# Changing a minibinder against a fungal WD repeat protein

A tryptophan sat on one strand of the target, a WD repeat protein 61-like protein from Fungi incertae sedis, offering its broad ring to the binder. The binder was an 81-residue design with a leading loop and two helices.

Target sequence: MSVAYSKQGGYLASGSESGAVHVFDVASGRLVATLTGHNMPVRSLSFSPDGRFLVSASDDKRIHMYDVAHSSLVAALSGHSSWVLSVAWAPTTSGSGPVDHVASGSSDKKVKLWDIRGKSCLHTFDGHADQVWGVAYNEDGTRLASVSDDKSIRIYSCK

Starting binder: MFEEVDNEEEQLDALIELAEKMVANRESIAELEKVLEYIDKQEDAEDPEVKEAKKTLKKAIKKLEKLMKKLKKMRKELKKR

Modelled complex:
Amino acid sequence: MSVAYSKQGGYLASGSESGAVHVFDVASGRLVATLTGHNMPVRSLSFSPDGRFLVSASDDKRIHMYDVAHSSLVAALSGHSSWVLSVAWAPTTSGSGPVDHVASGSSDKKVKLWDIRGKSCLHTFDGHADQVWGVAYNEDGTRLASVSDDKSIRIYSCK
Amino acid sequence: MFEEVDNEEEQLDALIELAEKMVANRESIAELEKVLEYIDKQEDAEDPEVKEAKKTLKKAIKKLEKLMKKLKKMRKELKKR
């Protein structure tokens, strides 16, 4: 039960309790893909800045990356020990070269940073005392925020 | 490399930015509801896969609205300080 919108790509994606992810063309409303891979609820979705890729977070403790145009699963990330509640794709930063970074928040109380194409966890923040149900990057990707049931917000800055 | 920031002023700024991102998603709710209308106009609107996808989208929109209300409440509580 999650939704993501890509203005750049013209797509809308929704995640289901069954694990399926449905992709619609926004202009027509046509269902253009059903992405499979998760078998448990999809909690969060995020498109890459150019709209070509979609990441998903699920109760199966995994993060998936899909190629939208080819309707294919291209990466699966493991490392969280409980439900992954939120995922966010870092916006493109000018002058830094290609960077495919994703952040995630989980019921395991952790925030993780991922190199999504390299399929590796870059860092784990363990400061929250309860479930991390939201993560978001600021517009230029230099800051990340996490929000938790511990009633706190934590901010992370790129150096 | 990201490092945690322990500055109250930066925490408030980050909450405002998070809330602004969620408001932008809320402003997209009207476009999401237009997509629901467009689905009903498609020739395949009665296809079981399309019906399931539409039902999932409706549930997702309701959960997005609840999340946005939760974030607005948190934003107001932090601004009182």
């Amino acid at each position: 039960m999650s939704v993501a919108y890509s203005k750049q790509g013209g797509y809308l994606a929704s995640g289901s309790e069954s694990g399926a992810v449905h992709v619609f063309d926004v202009a027509s409303g046509r269902l253009v893909a059903t992405l499979t891979g998760h078998n448990m609820p999809v909690r969060s979705l995020s498109f890459s800045p150019d709209g070509r890729f979609l990441v998903s977070a699920s109760d199966d403790k995994r993060i998936h990356m899909y190629d939208v145009a080819h309707s294919s699963l291209v990466a699966a990330l493991s490392g969280h020990s409980s439900w992954v509640l939120s995922v966010a794709w870092a916006p493109t930063t000018s002058g830094s070269g290609p960077v495919d970074h994703v952040a995630s928040g989980s019921s395991d109380k952790k925030v993780k940073l991922w190199d999504i194409r390299g399929k590796s966890c870059l860092h784990t923040f363990d400061g929250h005392a309860d479930q991390v149900w939201g993560v978001a990057y600021n517009e230029d990707g230099t800051r990340l925020a996490s929000v938790s049931d511990d009633k706190s917000i934590r901010i992370y800055s790129c150096k | 490399m990201f490092e945690e920031v322990d500055n109250e002023e930066e925490q408030l700024d980050a909450l405002i930015e998070l809330a602004e991102k969620m408001v932008a998603n809320r402003e997209s709710i009207a476009e999401l509801e237009k997509v629901l209308e467009y689905i009903d106009k498609q020739e395949d609107a009665e296809d079981p896969e399309v019906k399931e996808a539409k039902k999932t989208l409706k549930k997702a929109i309701k959960k997005l609205e609840k999340l946005m209300k939760k974030l607005k409440k948190m934003r107001k509580e932090l601004k009182k300080r």

Every structure and shift in binding described here came from a model's prediction of each variant's interface, and none was measured. Each round began from the parent sequence, the best design up to that point.

## Round 1: A60D and L64A

On the second helix, binder A60 lay against target S2 and V3, and binder L64 against that same valine. The pair was expected to help and entered the parent sequence. D60 hydrogen-bonded to target S14 and the backbone of G15, while A64 only grazed the valine. The new bonds may have outweighed the lost packing, though neither change was tried alone.

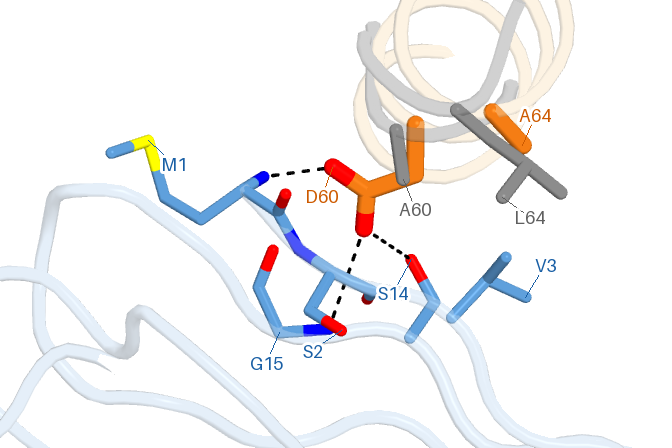
A60D and L64A beside target S2, V3, S14 and G15, with old side chains gray, new ones orange and target residues blue. The close-ups each come from a single predicted structure, whose polar contacts are dashed; the description keeps to bonds found in a majority of the models.

## Round 2: K21T and Q42H

Binder K21, on the first helix, touched target N138. Binder Q42, between the helices, hydrogen-bonded to the backbone of target S28 and leaned on R30. These changes were expected to hurt badly and were dropped. The model could not place the binder reliably, leaving the cause open.

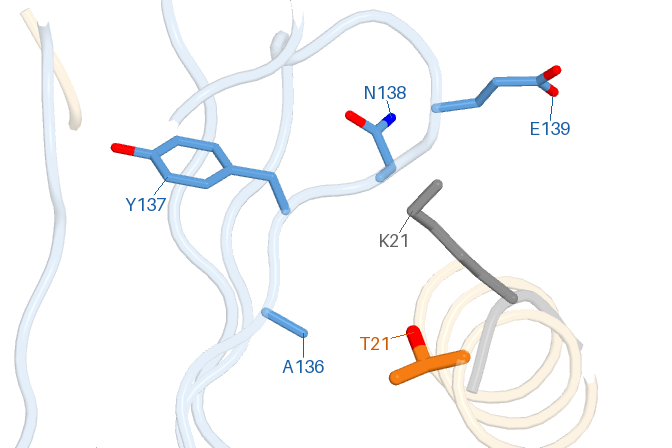
K21T near target Y137, N138 and E139.

## Round 3: A14W, L57V and K70I

Binder A14 met target I155, binder L57 nestled among target L12, S14 and F24, and binder K70 rested on target W133. The trio was expected to hurt severely and was discarded. No dependable structure emerged, but crowding by tryptophan or a gap left by valine seemed plausible.

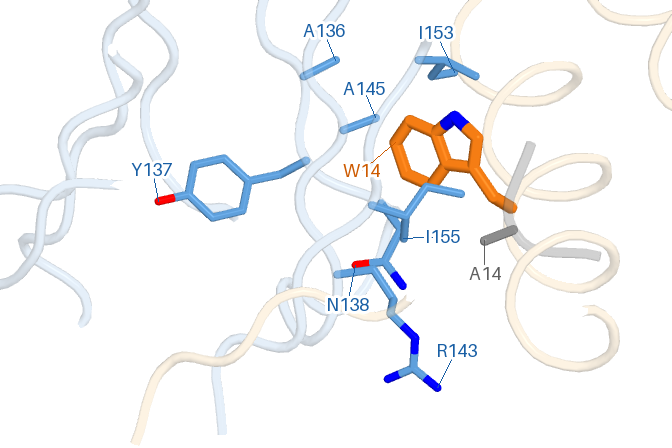
A14W near target R143, I153 and I155.

## Round 4: E4L and E10W

In the leading loop, binder E4 formed a salt bridge with target R154 and touched Y156. On the first helix, binder E10 paired with target R143. Replacing both was expected to hurt, so the parent sequence stood. L4 still touched target R154, and W10 lay on target R143 and I155, but packing probably could not repay the lost charge pairing.

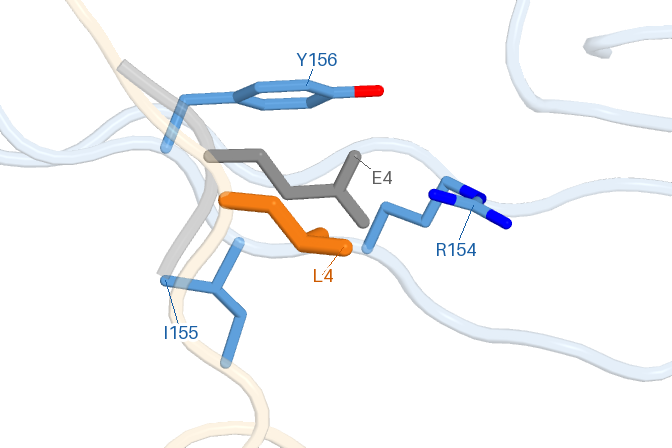
E4L beside target R154, I155 and Y156.

## Round 5: L57A

Binder L57, on the second helix against target L12, S14 and F24, was shortened to alanine. This was expected to hurt greatly, and leucine stayed. The binder's placement became uncertain, perhaps because a methyl group could not fill this largely nonpolar patch.

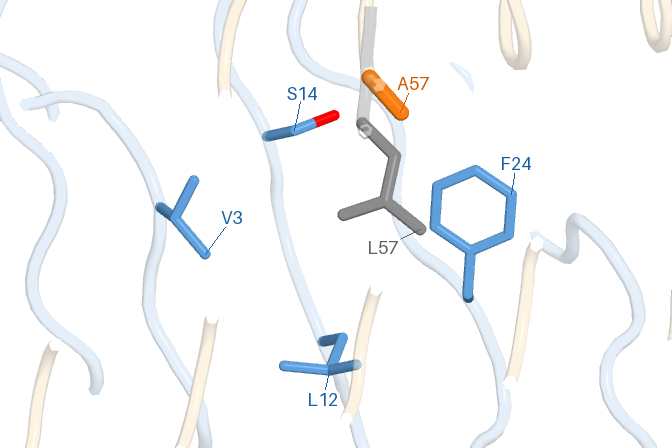
L57A among target V3, L12, S14 and F24.

## Round 6: F2I and Q42D

Binder F2 sat among target residues including L113, Y137, L144 and Y156, while binder Q42 bonded to the backbone of target S28. Expected to hurt heavily, the pair was rejected. No trustworthy arrangement showed why, although aspartate cannot donate a hydrogen bond as glutamine can.

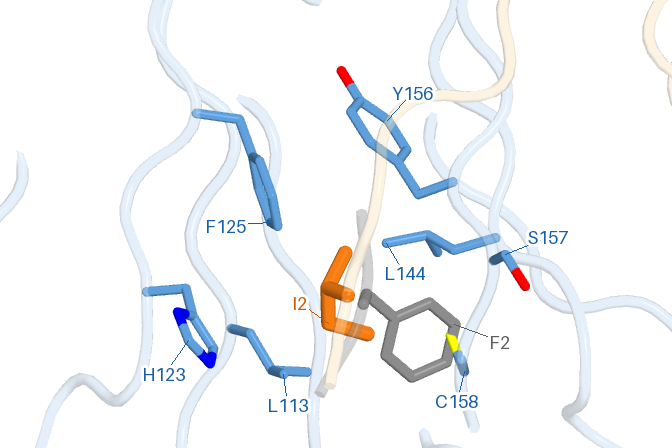
F2I near target L113, F125, L144 and Y156.

## Round 7: A14N

Binder A14, on the first helix against target I155, became asparagine. Predicted binding was essentially unchanged, and alanine was retained. N14 found no lasting partner, suggesting that the small contact was dispensable.

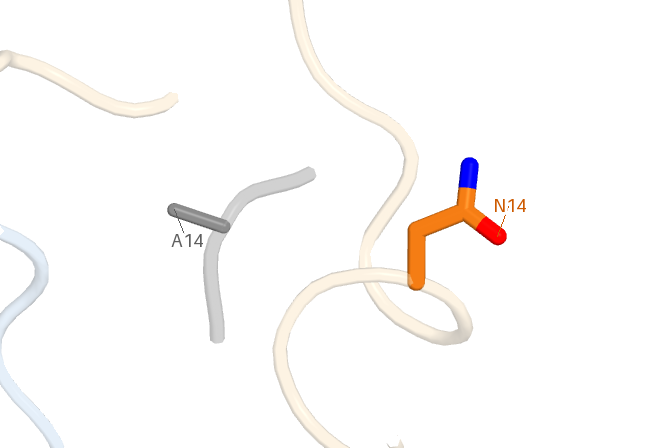
A14N, with the old binder overlaid on the new pose and no target residue near enough to draw.

## Round 8: E31N

On the first helix, binder E31 lay against target Y5 and hydrogen-bonded to it. Asparagine was expected to hurt sharply and was not kept. Its shorter polar side chain may have suited the tyrosine poorly, but the complex was too uncertain to tell.

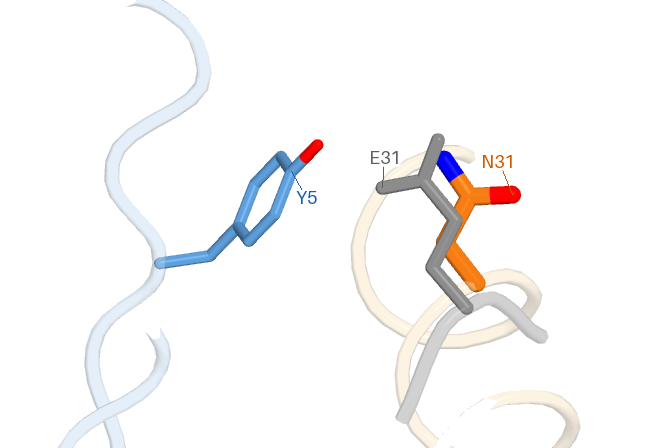
E31N beside target Y5.

## Round 9: A14L and L15I

Binder A14 and L15 touched target I155 and I153, respectively. The changes were expected to hurt, and both were set aside. L14 still reached target I155, whereas I15 had no stable contact and binder Q42 lost its hydrogen bond. The altered shapes may have shifted the helix.

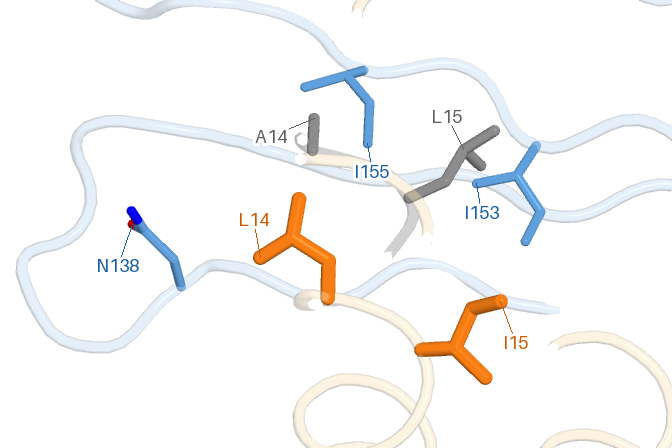
A14L and L15I near target N138, I153 and I155, with the old binder overlaid on the new pose.

## Round 10: E31A

Binder E31, the hydrogen-bonding partner of target Y5, became alanine. This was expected to hurt, leaving the parent sequence as it was. A31 fitted against target Y5 and V26 without the bond, and binder L57 slipped off target L12 and S14. Either loss could have contributed.

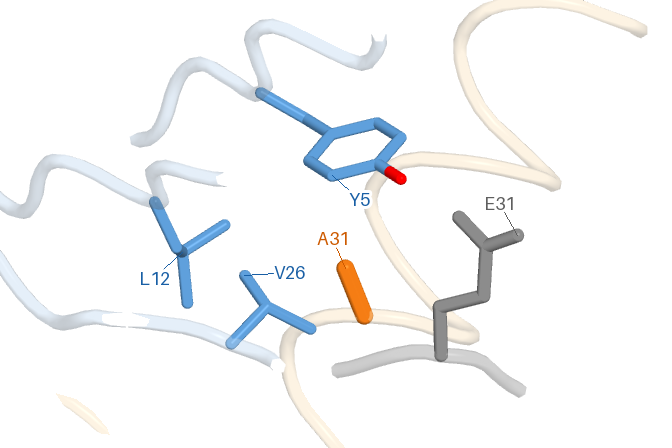
E31A near target Y5, L12 and V26.

## Round 11: L18K, E49Q and D60E

Binder L18 touched target A145, binder E49 met target L31 and bonded to T34, and binder D60 bonded to target S14 and G15. Together the changes were expected to hurt considerably, and none survived. Without a credible structure, a buried lysine charge or an overlong glutamate remained guesses.

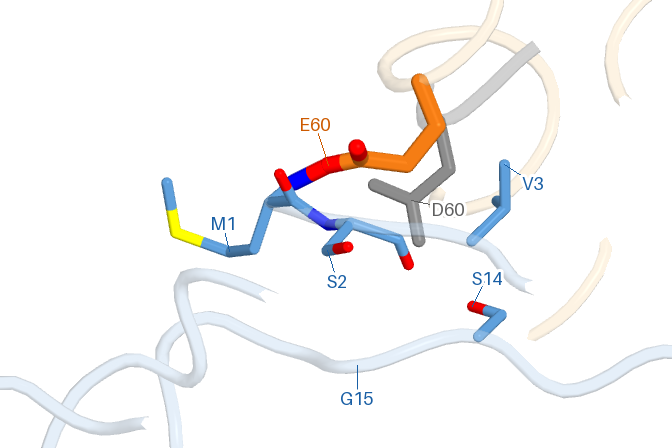
D60E near target S2, S14 and G15.

## Round 12: F2N and E49K

Binder F2 occupied the pocket around target L113 and Y156, and binder E49 engaged target L31 and T34. The pair was expected to make little difference and was not adopted. N2 only brushed target S157, K49 only brushed target L31, and the leading loop lost backbone bonds to target S157 and K159. The contacts did not explain why this cost so little.

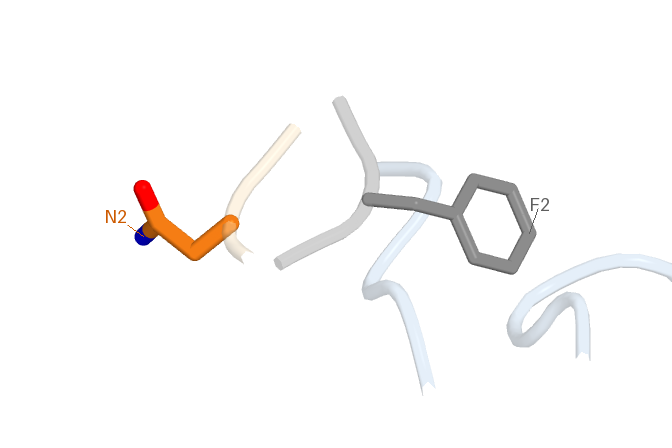
F2N, with the old binder overlaid on the new pose and no target residue within drawing range.

## Round 13: M1S and Y38L

Binder M1 bonded backbone to backbone with target K159, and binder Y38, late in the first helix, covered target A27 and S28. The changes were expected to help, and both joined the parent sequence. S1 kept the backbone bond, which needs no particular side chain, and L38 touched target S28. Binder L18 also reached target V147, so the binder may have settled differently, though neither change could be credited alone.

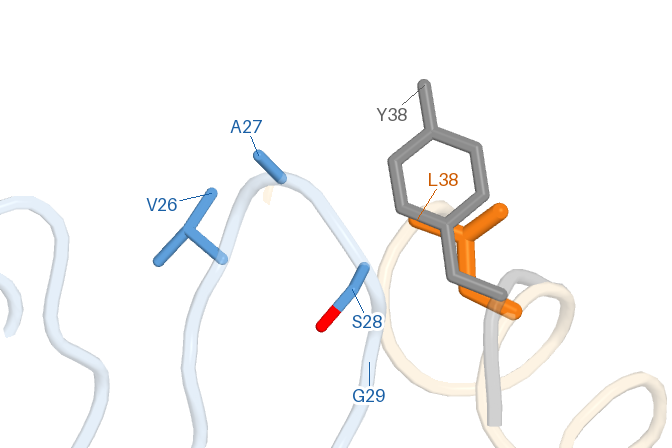
Y38L beside target V26, A27, S28 and G29.

## Round 14: E17I

Binder E17, on the first helix, touched target N138. Isoleucine was expected to help and was carried forward. I17 kept that contact and added target A136, R143 and A145, while binder D13 replaced binder E10 in the salt bridge to target R143. A branched hydrocarbon probably suited the alanines and the arginine's nonpolar stem better than a carboxylate did.

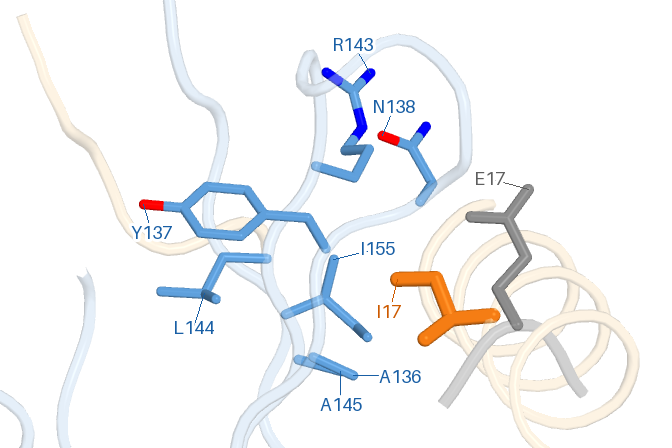
E17I among target A136, N138, R143 and A145.

## Round 15: I17D and V35A

Binder I17 covered the patch around target A136 and A145, and binder V35 met target L12, F24 and V26. This combination was expected to hurt a great deal and was abandoned. D17 held no consistent contact, A35 scarcely reached target L12, and binder D13 lost its salt bridge. Stripping nonpolar packing from both parts of the helix was the likely cause.

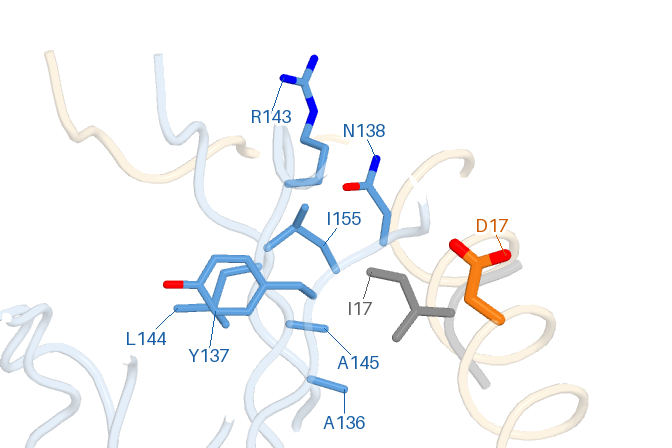
I17D near target A136, N138, R143 and A145.

## Round 16: E31A, L32A and K63R

Binder E31 now rested on target Y5 and V26 without a hydrogen bond. Binder L32 touched target V3 and L12, and binder K63 skimmed target S2. The set was expected to help and became the parent sequence. A31 kept both contacts, A32 kept target L12, and R63 lay on target M1 and formed a salt bridge with target E17. E31A had been unfavorable alone, so the accompanying changes, or the prior loss of its hydrogen bond, may have altered the balance.

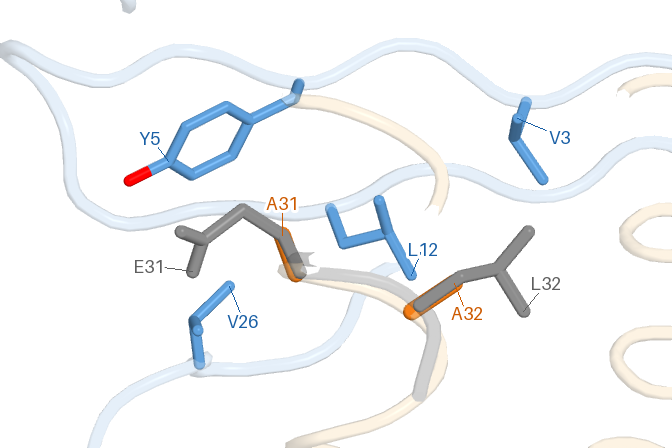
E31A and L32A near target V3, Y5, L12 and V26.

## The resulting design

The best design came from round 16 and carried M1S, E17I, E31A, L32A, Y38L, A60D, K63R and L64A. Its predicted binding was far better than the starting binder's, and its interface was modelled with confidence.

Final binder: SFEEVDNEEEQLDALIILAEKMVANRESIAAAEKVLELIDKQEDAEDPEVKEAKKTLKKDIKRAEKLMKKLKKMRKELKKR

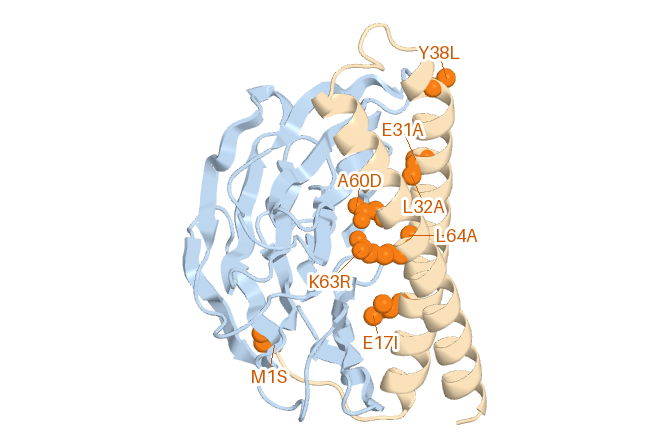
The final complex, with the target pale blue, the binder pale orange and side chains that differ from the start as orange spheres.

## What the target wanted

The predictions favored nonpolar side chains at binder position 17, against target A136 and A145, and position 57, against target L12 and F24. Single changes supported both. Grouped changes also pointed to valine at 35, leucine at 38, a hydrogen-bonding aspartate at 60 and arginine at 63 near target E17. The modelled interface further included backbone pairing along the leading loop and binder K70 and M74 on target W133.

The predictions disfavored shrinking binder L57 or placing asparagine at 31, where alanine's effect depended on context. Combinations that replaced binder Q42, removed the acids at 4 and 10, or put leucine or tryptophan at 14 also fared poorly, although no single change within them could be blamed.